Antibody recognition of urease subunit beta

The target is the beta subunit of Bacillus sp. urease, the enzyme that hydrolyses urea. Its binding site spans strands and loops, where a few hydrophobic side chains lie among many charged ones.

Target sequence: MIPGEYVLKKEPILCNQNKQTIKIRVLNRGDRPVQVGSHFHFFEVNQSLQFHREKAFGMRLNIPAGTAVRFEPGDAKEVEIIPFSGERKVYGLNNVTNGSVEMGKRK

Starting antibody Fv: VH: QVQLVQSGAEVKKPGASVKVSCKASGYTFTDYSMHWVRQAPGQGLEWMGRIYPDDGETKYAPRLQDRVTMTRDTSTSTVYMELSSLRSEDTAVYYCARLGKVGLAYWGQGTTVTVSS VL: DVVMTQSPLSLPVTLGQPASISCKSSQSLLDDIGVNFLNWFQQRPGQSPRRLIYEASKRDSGVPDRFSGSGSGTDFTLKISRVEAEDVGVYYCMQQLHTPYTFGQGTRLEIK

Predicted complex (target, then binder):
């Protein structure tokens, strides 16, 4: 397990750029709705969702905890994503989202 | 097979309101947005807005937002468009349409609304 | 609002000959995910519109392969490789990226 080494180094470079949100447009190319919860690792969302997936590594939806966004089949939405809280490392990788992340699956 | 069946033609006086229905069948109603598009006689198409049937969220064209209301009834798989304060220039055929950005699109048969004094 | 401009507005065509319709957008319809949100619709006389093309170049299911779309950004073209009698009608482009979604003025295709 990567030890709390988001290595958000105590150096200024790492520690203080932690609230940068980004907006991305997400297109659902599937034939089913996809629902993504607030703490799901956005990089890992259903493959039917097309977006700049590389920008979503270590990111989640910037929405209230316990809520979700529904992506209608054949439609697109602009959403805001935010880094997971806790340690953020210039080294990027974040196992916190692995294993316990809610699966944004169709119903 | 997907069908969108709209309510019948309406004749209204200026200042009145009209409510057009669109009943959906052949697919899961709450999975897809529904749009309304109108076409004045001899003219092109104008997007009026859309509704998400799941939660009822709407987006309206700014030119109409003060006069249009879209609603749905999930128990009957029906969307409604209401246009108030009617004017003669609202005379048009009104279409409901399932207009996904990808995949198949479907249109209702249209509802003629005539506004005349 | 994004203005969609079609040309020509009237298009007489001999049966069996190709037809081409231009659509220009006042803003780019190419999103940062690499998708052009441009549709083409056909409206036959007395009928509801029918979508032919989405994403500028993809045919809807059941649309004959003589219809093709091309273009990106602000300039788009619908082509019919061999016009048939059932192709008579009005053709509209529509952008579906920037609300309010907007249509071109229409191109009336007629057999001469």
């Amino acid at each position: 397990m990567i030890p709390g080494e988001y290595v958000l180094k105590k150096e200024p470079i790492l520690c203080n750029q932690n609230k940068q949100t980004i907006k991305i447009r997400v297109l659902n190319r599937g034939d089913r709705p996809v629902q993504v919860g607030s703490h799901f690792h956005f990089f890992e969302v259903n493959q039917s969702l097309q977006f700049h997936r590389e920008k979503a590594f270590g990111m989640r939806l910037n929405i209230p905890a316990g809520t979700a966004v529904r992506f209608e089949p054949g439609d697109a939405k602009e959403v805001e994503i935010i880094p997971f809280s806790g340690e953020r490392k210039v080294y990027g990788l974040n196992n916190v989202t692995n294993g316990s992340v809610e699966m944004g699956k169709r119903k | 097979q997907v069908q969108l069946v709209q309510s019948g033609a309406e004749v209204k006086k200026p200042g009145a309101s009209v409510k057009v229905s669109c009943k959906a069948s052949g697919y899961t109603f709450t999975d897809y947005s529904m749009h309304w598009v109108r076409q004045a006689p001899g003219q092109g198409l104008e997007w009026m807005g859309r509704i998400y049937p799941d939660d009822g969220e709407t987006k309206y064209a700014p030119r109409l937002q003060d006069r249009v209301t879209m609603t749905r009834d999930t128990s009957t798989s029906t969307v409604y468009m209401e246009l108030s304060s009617l004017r003669s220039e609202d005379t048009a055929v009104y279409y409901c349409a399932r207009l996904g950005k990808v995949g198949l699109a479907y249109w209702g048969q249209g509802t003629t609304v005539t506004v005349s004094s | 609002d994004v203005v969609m401009t079609q040309s020509p507005l009237s298009l007489p065509v001999t049966l069996g000959q190709p037809a081409s319709i231009s659509c220009k957008s006042s803003q780019s319809l190419l999103d940062d995910i690499g998708v052009n949100f441009l549709n083409w619709f056909q409206q036959r006389p007395g009928q509801s519109p029918r979508r032919l093309i989405y994403e500028a170049s993809k045919r809807d299911s059941g649309v004959p392969d003589r219809f093709s779309g091309s273009g990106s950004g602000t300039d788009f073209t619908l082509k019919i490789s061999r016009v048939e009698a059932e192709d008579v009608g009005v053709y509209y482009c529509m952008q579906q990226l920037h609300t309010p979604y907007t249509f071109g003025q229409g191109t009336r295709l007629e057999i001469k």

Binder residues are marked HC (heavy chain) or LC (light chain), unmarked residues are the target's, and numbering is sequential along each chain. Initially the HC mainly covers the stretch from Arg70 to Lys77, while the LC meets Arg25, Leu27, Arg29 and Gln50 to His52. All structures and outcomes are computed, not measured, and may be mistaken. Each round mutates the current lead, and its mutations are kept only if predicted binding improves.

1. HC Asp54→Tyr + HC Lys101→Tyr + LC Asp32→Glu replaces the salt-bridge partners of Arg70 and Asp75 and a contact with His52. The predicted verdict is an equivalent binder. Both bridges go, but the tyrosines lie against the same residues and LC Glu32 pairs with Lys55, which may compensate.

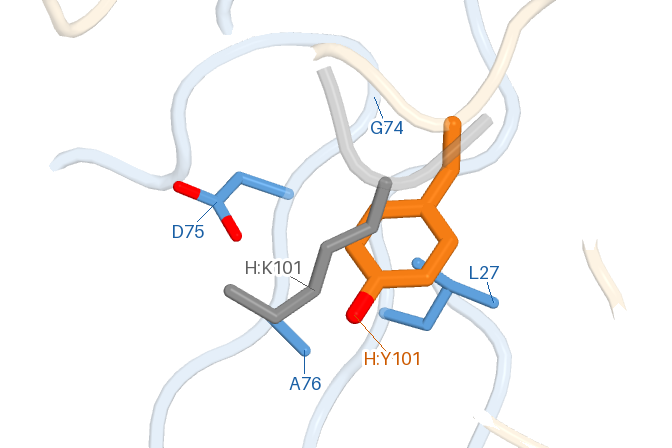
HC Lys101→Tyr beside Leu27, Gly74 and Asp75, with the old side chain gray, the new one orange and target residues blue. In every panel, a dashed line is a polar contact in that particular model; the text goes by what most predictions agree on, which may be fewer bonds.

2. In HC Tyr32→His + HC Ala105→Gly + LC Asp32→Glu, the tyrosine touches Pro73, the aspartate His52, and the alanine nothing steadily. Following these mutations, the binder is expected to hold less tightly. Both contacts survive, but HC Lys101 loses its Asp75 bridge and approaches Arg25, a possible source of repulsion.

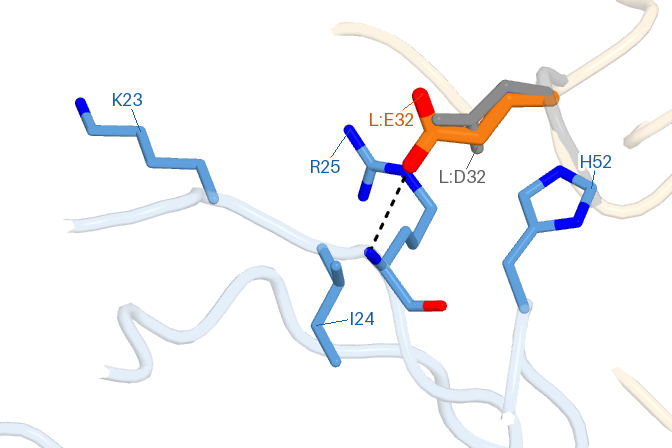
LC Asp32→Glu beside Arg25 and His52.

3. HC Gly100→Gln + HC Lys101→His + HC Val102→Trp alters a loop that hydrogen-bonds to the Gly74 backbone and contacts Leu27, Asp75 and Ala76. This sharply lowers predicted affinity. The new residues cannot be placed reliably, so crowding by their added bulk is only a conjecture.

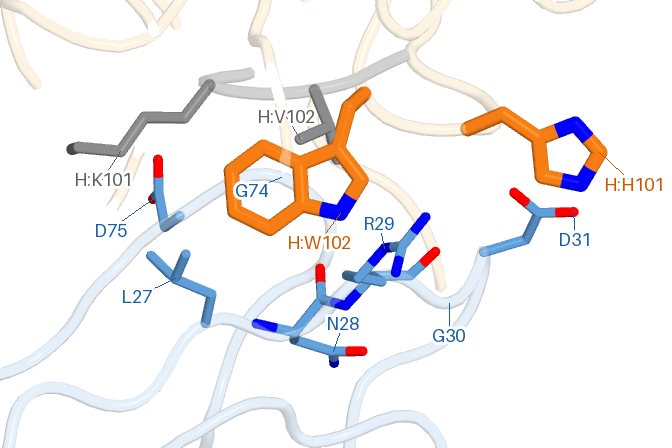
HC Val102→Trp + HC Lys101→His with Leu27, Arg29 and Gly74.

4. In HC Tyr52→Lys + HC Asp54→Tyr + HC Leu99→Lys, the old tyrosine touches Glu72 and Lys77, the aspartate pairs with Arg70, and the leucine has no lasting contact. With these in place, modelled engagement is better, and the variant becomes the current lead. HC Lys52 bridges to Asp75, HC Tyr54 rests against Arg70, and HC Lys99 hydrogen-bonds to the Gly74 backbone. Added positive charge probably suits this acidic stretch.

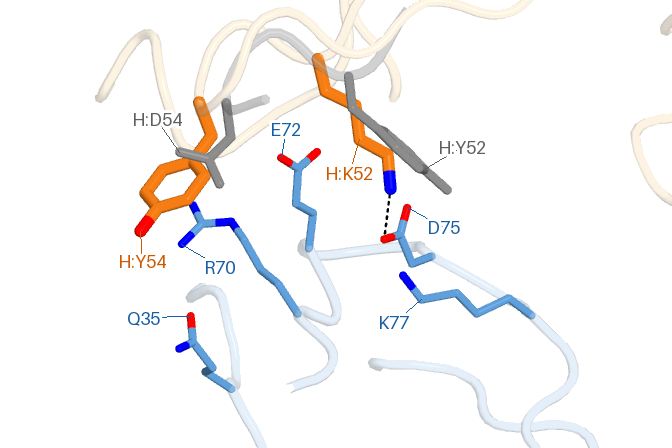
HC Tyr52→Lys + HC Asp54→Tyr beside Arg70, Glu72 and Asp75.

5. HC Lys52→Tyr + HC Tyr54→Asn + HC Gly100→Ser changes the partners of Glu72, Asp75 and Arg70, and a glycine grazing Pro73 and Gly74. Computed engagement wanes. HC Ser100 gains a hydrogen bond to Asp31, but HC Tyr52 offers Asp75 only a neutral hydrogen bond and HC Asn54 offers Arg70 less surface. Either could contribute.

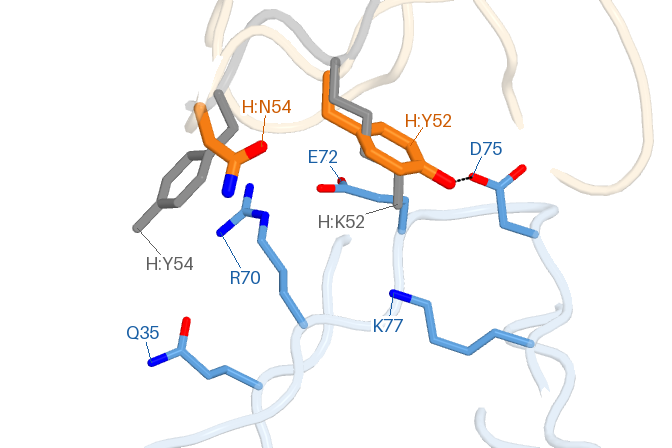
HC Lys52→Tyr + HC Tyr54→Asn beside Arg70, Glu72 and Asp75.

6. HC Lys101→Tyr + LC Asp31→Gln replaces a lysine that now only brushes the target and an aspartate paired with Arg25. The prediction is an impaired binder. HC Tyr101 hydrogen-bonds to Arg29 and Gly74, but LC Gln31 cannot keep the Arg25 salt bridge, whose loss plausibly outweighs those gains.

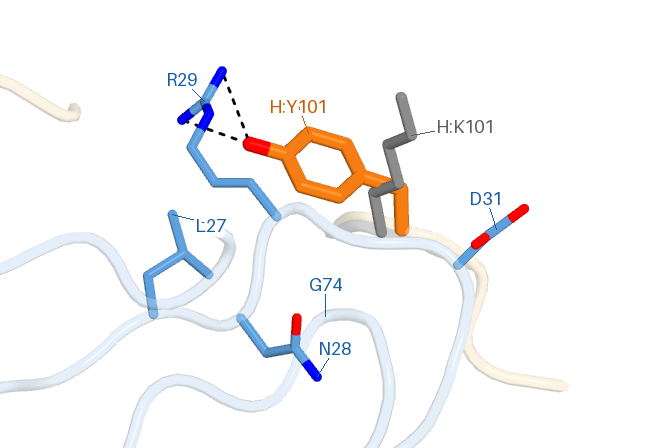
HC Lys101→Tyr near Arg29 and Gly74.

7. In HC Asp31→Asn + LC Ile33→Asp, the old aspartate contacts Pro33 and Arg70, and the isoleucine lies against Leu27 and Phe51. Afterward, the binder is predicted to bind less tightly. Salt bridges to Arg70 and Arg25 disappear, and LC Asp33 leaves Leu27. A carboxylate probably fits poorly in this hydrophobic spot.

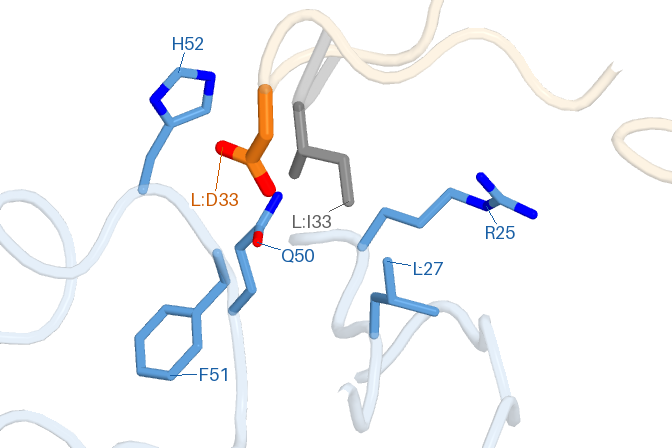
LC Ile33→Asp beside Leu27, Gln50 and Phe51.

8. HC Tyr32→His + HC Lys101→Gly + LC Asp32→Glu replaces a tyrosine touching Asp31 and Pro73, the loosely engaged lysine, and an aspartate whose backbone bonds to His52. This raises predicted affinity and gives a new lead. HC His32 keeps Pro73, while LC Glu32 reaches Arg25 and hydrogen-bonds to its backbone. The other two mutations also appear in round 2, so HC Gly101 or the changed background may make the difference.

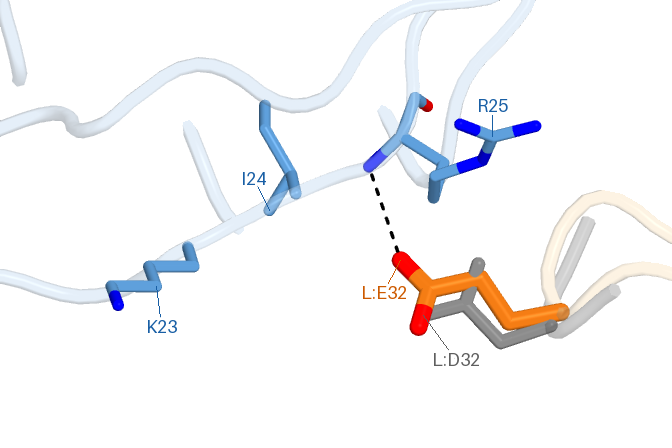
LC Asp32→Glu near Lys23, Ile24 and Arg25.

9. LC Glu32→Thr + LC Ile33→Val + LC Lys58→Glu alters contacts with Arg25, Leu27, Gln50 and His52, and removes a positive charge near Arg29. In the model, the target is engaged worse than by the current lead. LC Val33 preserves its contacts and LC Glu58 finds no partner, while LC Thr32 loses Arg25, a likely cost.

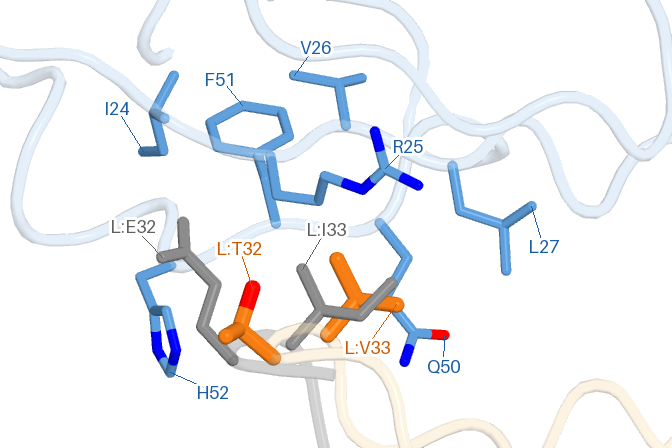
LC Ile33→Val + LC Glu32→Thr beside Arg25, Leu27 and His52.

10. In LC Glu32→Leu + LC Val35→Tyr + LC Glu55→Gln, the glutamates hold Arg25 and Arg29, while the valine skims the surface. Predicted engagement falls steeply. LC Tyr35 hydrogen-bonds to Gln50, but the Arg25 backbone bond and Arg29 bridge vanish, and LC Ile33 leaves Leu27. Removing two acids from this basic surface probably contributes.

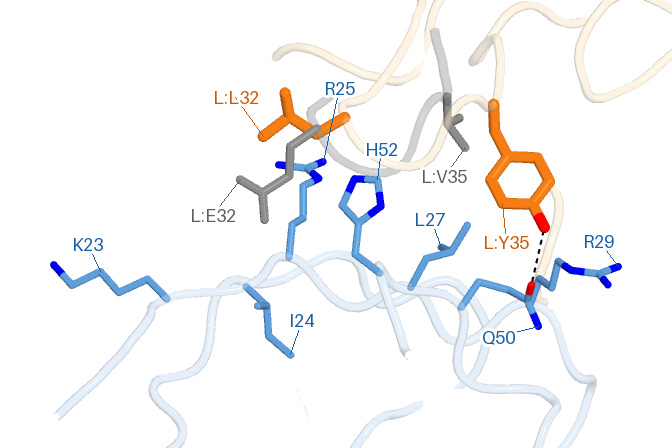
LC Glu32→Leu + LC Val35→Tyr beside Arg25, Arg29 and Gln50.

11. HC His32→Tyr + HC Tyr54→Asp + HC Lys99→Glu changes residues touching Pro73, Arg70 and the Gly74 backbone, respectively. The computed verdict is a severely impaired binder. HC Asp54 sits near Glu72, and HC Glu99 loses the backbone hydrogen bond. The acidic stretch likely repels the added negative charge.

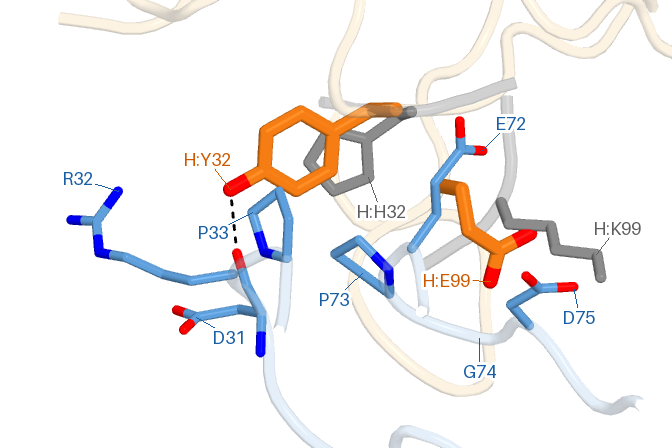
HC His32→Tyr + HC Lys99→Glu beside Asp31, Pro73 and Gly74.

12. HC Tyr54→Asp + HC Gly101→Gln + LC Glu32→Trp replaces the ring against Arg70, a glycine grazing Gly74, and the partner of Arg25 and His52. Following this, binding is expected to be far weaker. HC Gln101 gains backbone bonds and HC Asp54 bridges to Arg70, but that aspartate also approaches Glu72, and LC Trp32 abandons Arg25. These costs may dominate.

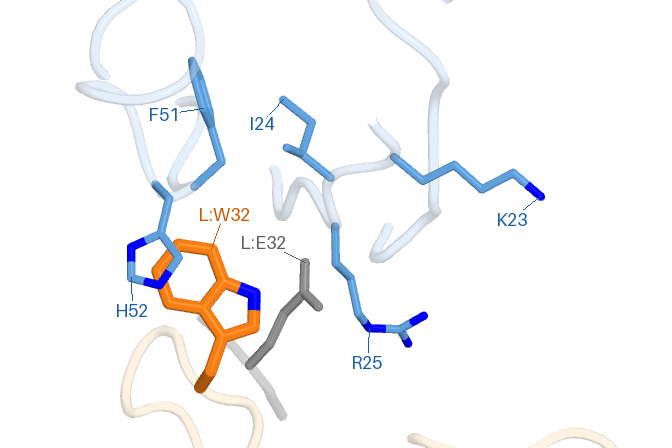
LC Glu32→Trp beside Arg25, Phe51 and His52.

13. LC Asp31→Glu + LC Glu32→His changes both acids that contact Arg25. The effect is lower predicted affinity. LC Glu31 keeps the salt bridge, whereas LC His32 retains only its backbone bond to His52, again suggesting that glutamate's reach matters at LC position 32. The HC Asp31 bridge to Arg70 also lapses.

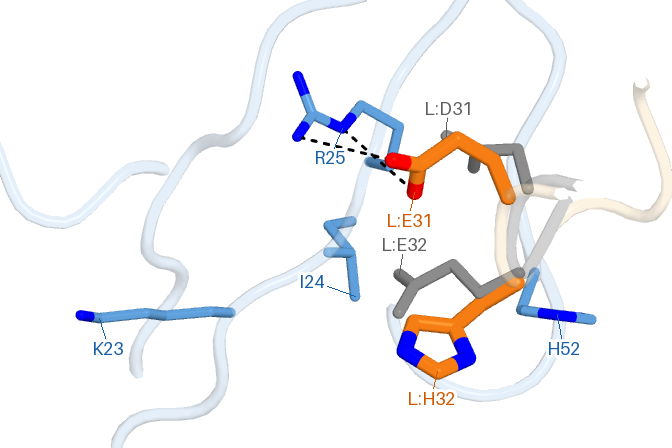
LC Glu32→His + LC Asp31→Glu beside Arg25 and His52.

14. HC His32→Arg + HC Gly101→Ser replaces a contact with Pro73 and a faint one with Gly74. In the model, the pair seems to hurt binding. Both new residues gain hydrogen bonds, so local contacts do not explain this. Elsewhere, the HC Asp31 bridge to Arg70 and the LC Ile33 bond to Gln50 are lost.

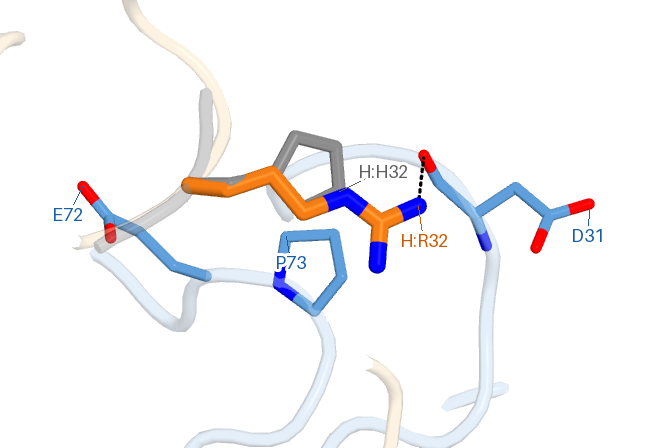
HC His32→Arg beside Asp31, Glu72 and Pro73.

15. HC Val102→Thr + LC Phe37→Trp changes residues resting on Leu27 and Ala76, respectively. With both in place, predicted engagement is better, and the variant takes over as lead. HC Thr102 keeps Leu27, LC Trp37 spans Leu27 and Ala76, and HC Ser33 gains a hydrogen bond to Glu72. The larger ring may cover the hydrophobic patch more fully, though neither mutation is tested alone.

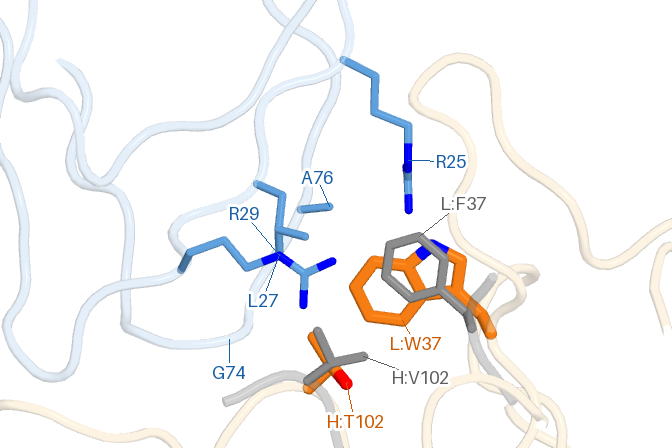
LC Phe37→Trp + HC Val102→Thr beside Leu27 and Ala76.

16. HC Lys52→Tyr + HC Tyr54→His + HC Lys99→Leu alters contacts with Glu72 and Arg70, and a lysine now holding both Gly74 and Asp75. Modelled engagement weakens. HC Tyr52 and HC His54 form new hydrogen bonds, but HC Leu99 can supply neither the Gly74 bond nor the Asp75 bridge, probably the greater loss.

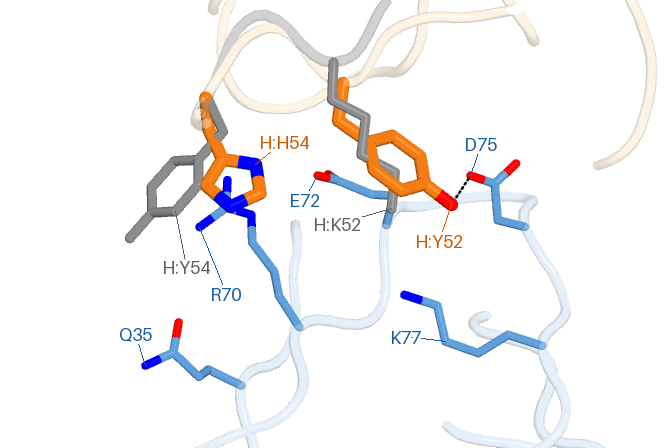
HC Lys52→Tyr + HC Tyr54→His beside Arg70, Glu72 and Asp75.

17. HC Ser33→Ala + HC Lys52→Tyr + HC Gly100→Lys replaces two partners of Glu72 and a glycine without stable contact. The predicted verdict is a comparable binder, so the lead stands. HC Ala33 loses its bonds to Glu72 and HC Lys100 stays unengaged, but HC Tyr52 hydrogen-bonds to Asp75. That bond and the preserved net charge may compensate.

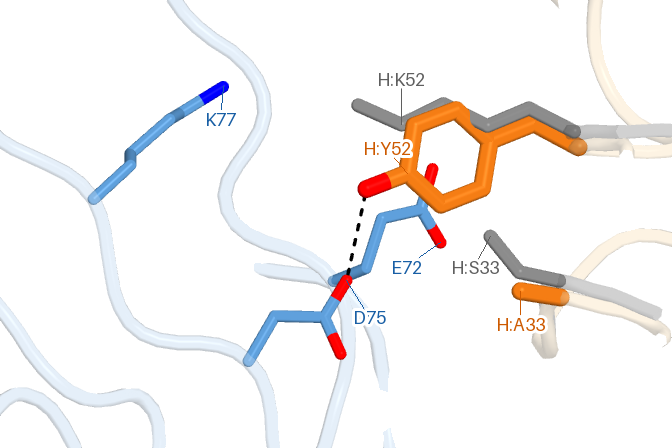
HC Lys52→Tyr + HC Ser33→Ala beside Glu72, Asp75 and Lys77.

18. In HC Asp31→Tyr + LC Leu97→Glu, the aspartate bridges to Arg32 and Arg70, and the leucine just reaches Arg25. The variant is expected to bind about as tightly as the current lead and is not kept. HC Tyr31 lies against Arg32 and Pro33, and LC Glu97 pairs with Arg25, perhaps offsetting the lost bridges.

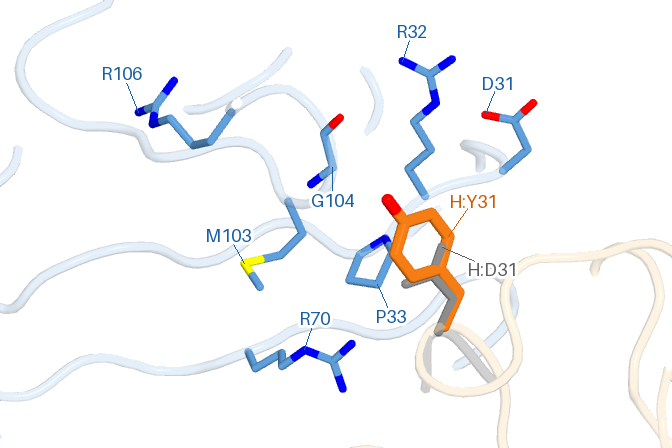
HC Asp31→Tyr beside Arg32, Pro33 and Arg70.

19. HC Lys52→Tyr + LC Glu32→Asp + LC Trp37→Phe changes partners of Glu72, Arg25 and the Leu27–Ala76 patch. This lowers computed affinity. HC Tyr52 again bonds to Asp75, but LC Asp32 loses Arg25 and LC Phe37 loses Leu27, suggesting that the smaller side chains fall short.

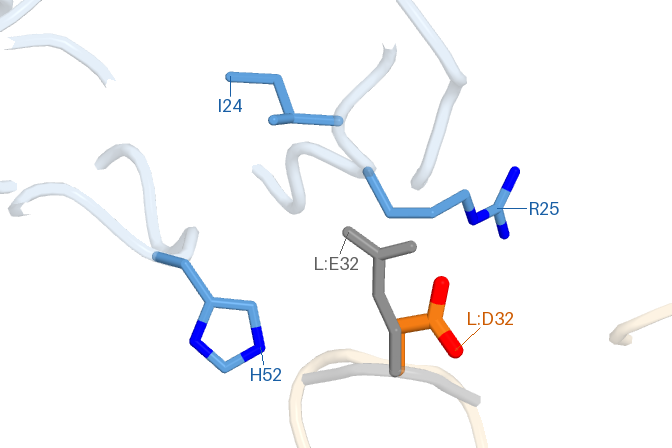
LC Glu32→Asp beside Ile24, Arg25 and His52.

The best design is the lead from round 15, predicted to bind far better than the start through a confidently modelled interface. It carries HC Tyr32→His + HC Tyr52→Lys + HC Asp54→Tyr + HC Leu99→Lys + HC Lys101→Gly + HC Val102→Thr + LC Asp32→Glu + LC Phe37→Trp.

Final sequence: VH: QVQLVQSGAEVKKPGASVKVSCKASGYTFTDHSMHWVRQAPGQGLEWMGRIKPYDGETKYAPRLQDRVTMTRDTSTSTVYMELSSLRSEDTAVYYCARKGGTGLAYWGQGTTVTVSS VL: DVVMTQSPLSLPVTLGQPASISCKSSQSLLDEIGVNWLNWFQQRPGQSPRRLIYEASKRDSGVPDRFSGSGSGTDFTLKISRVEAEDVGVYYCMQQLHTPYTFGQGTRLEIK

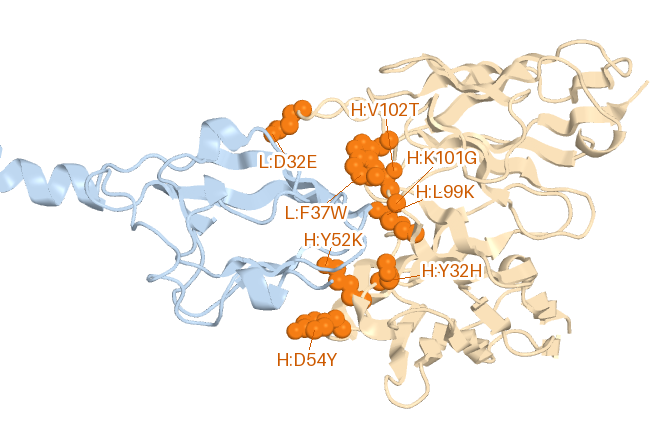
The final complex, with the target pale blue, the binder pale orange and side chains that differ from the start as orange spheres.

The predictions favor matching charge patch by patch, although grouped mutations leave each position's share uncertain. On the HC, they favor Lys99 of that chain facing the target's Gly74 and Asp75, HC Tyr54 against Arg70, and the small HC Gly101. HC Lys52 and HC Asp31 appear replaceable when other changes compensate. On the LC, they favor acids toward the arginines: LC Asp31 and the longer LC Glu32 at Arg25, and LC Glu55 at Arg29. Between these charged regions, LC Ile33, LC Trp37 and HC Thr102 cover Leu27. The predictions disfavor acids at HC positions 54 and 99, combined bulk at HC positions 100 to 102, a carboxylate at LC position 33, and replacements for LC Glu32 that let go of Arg25.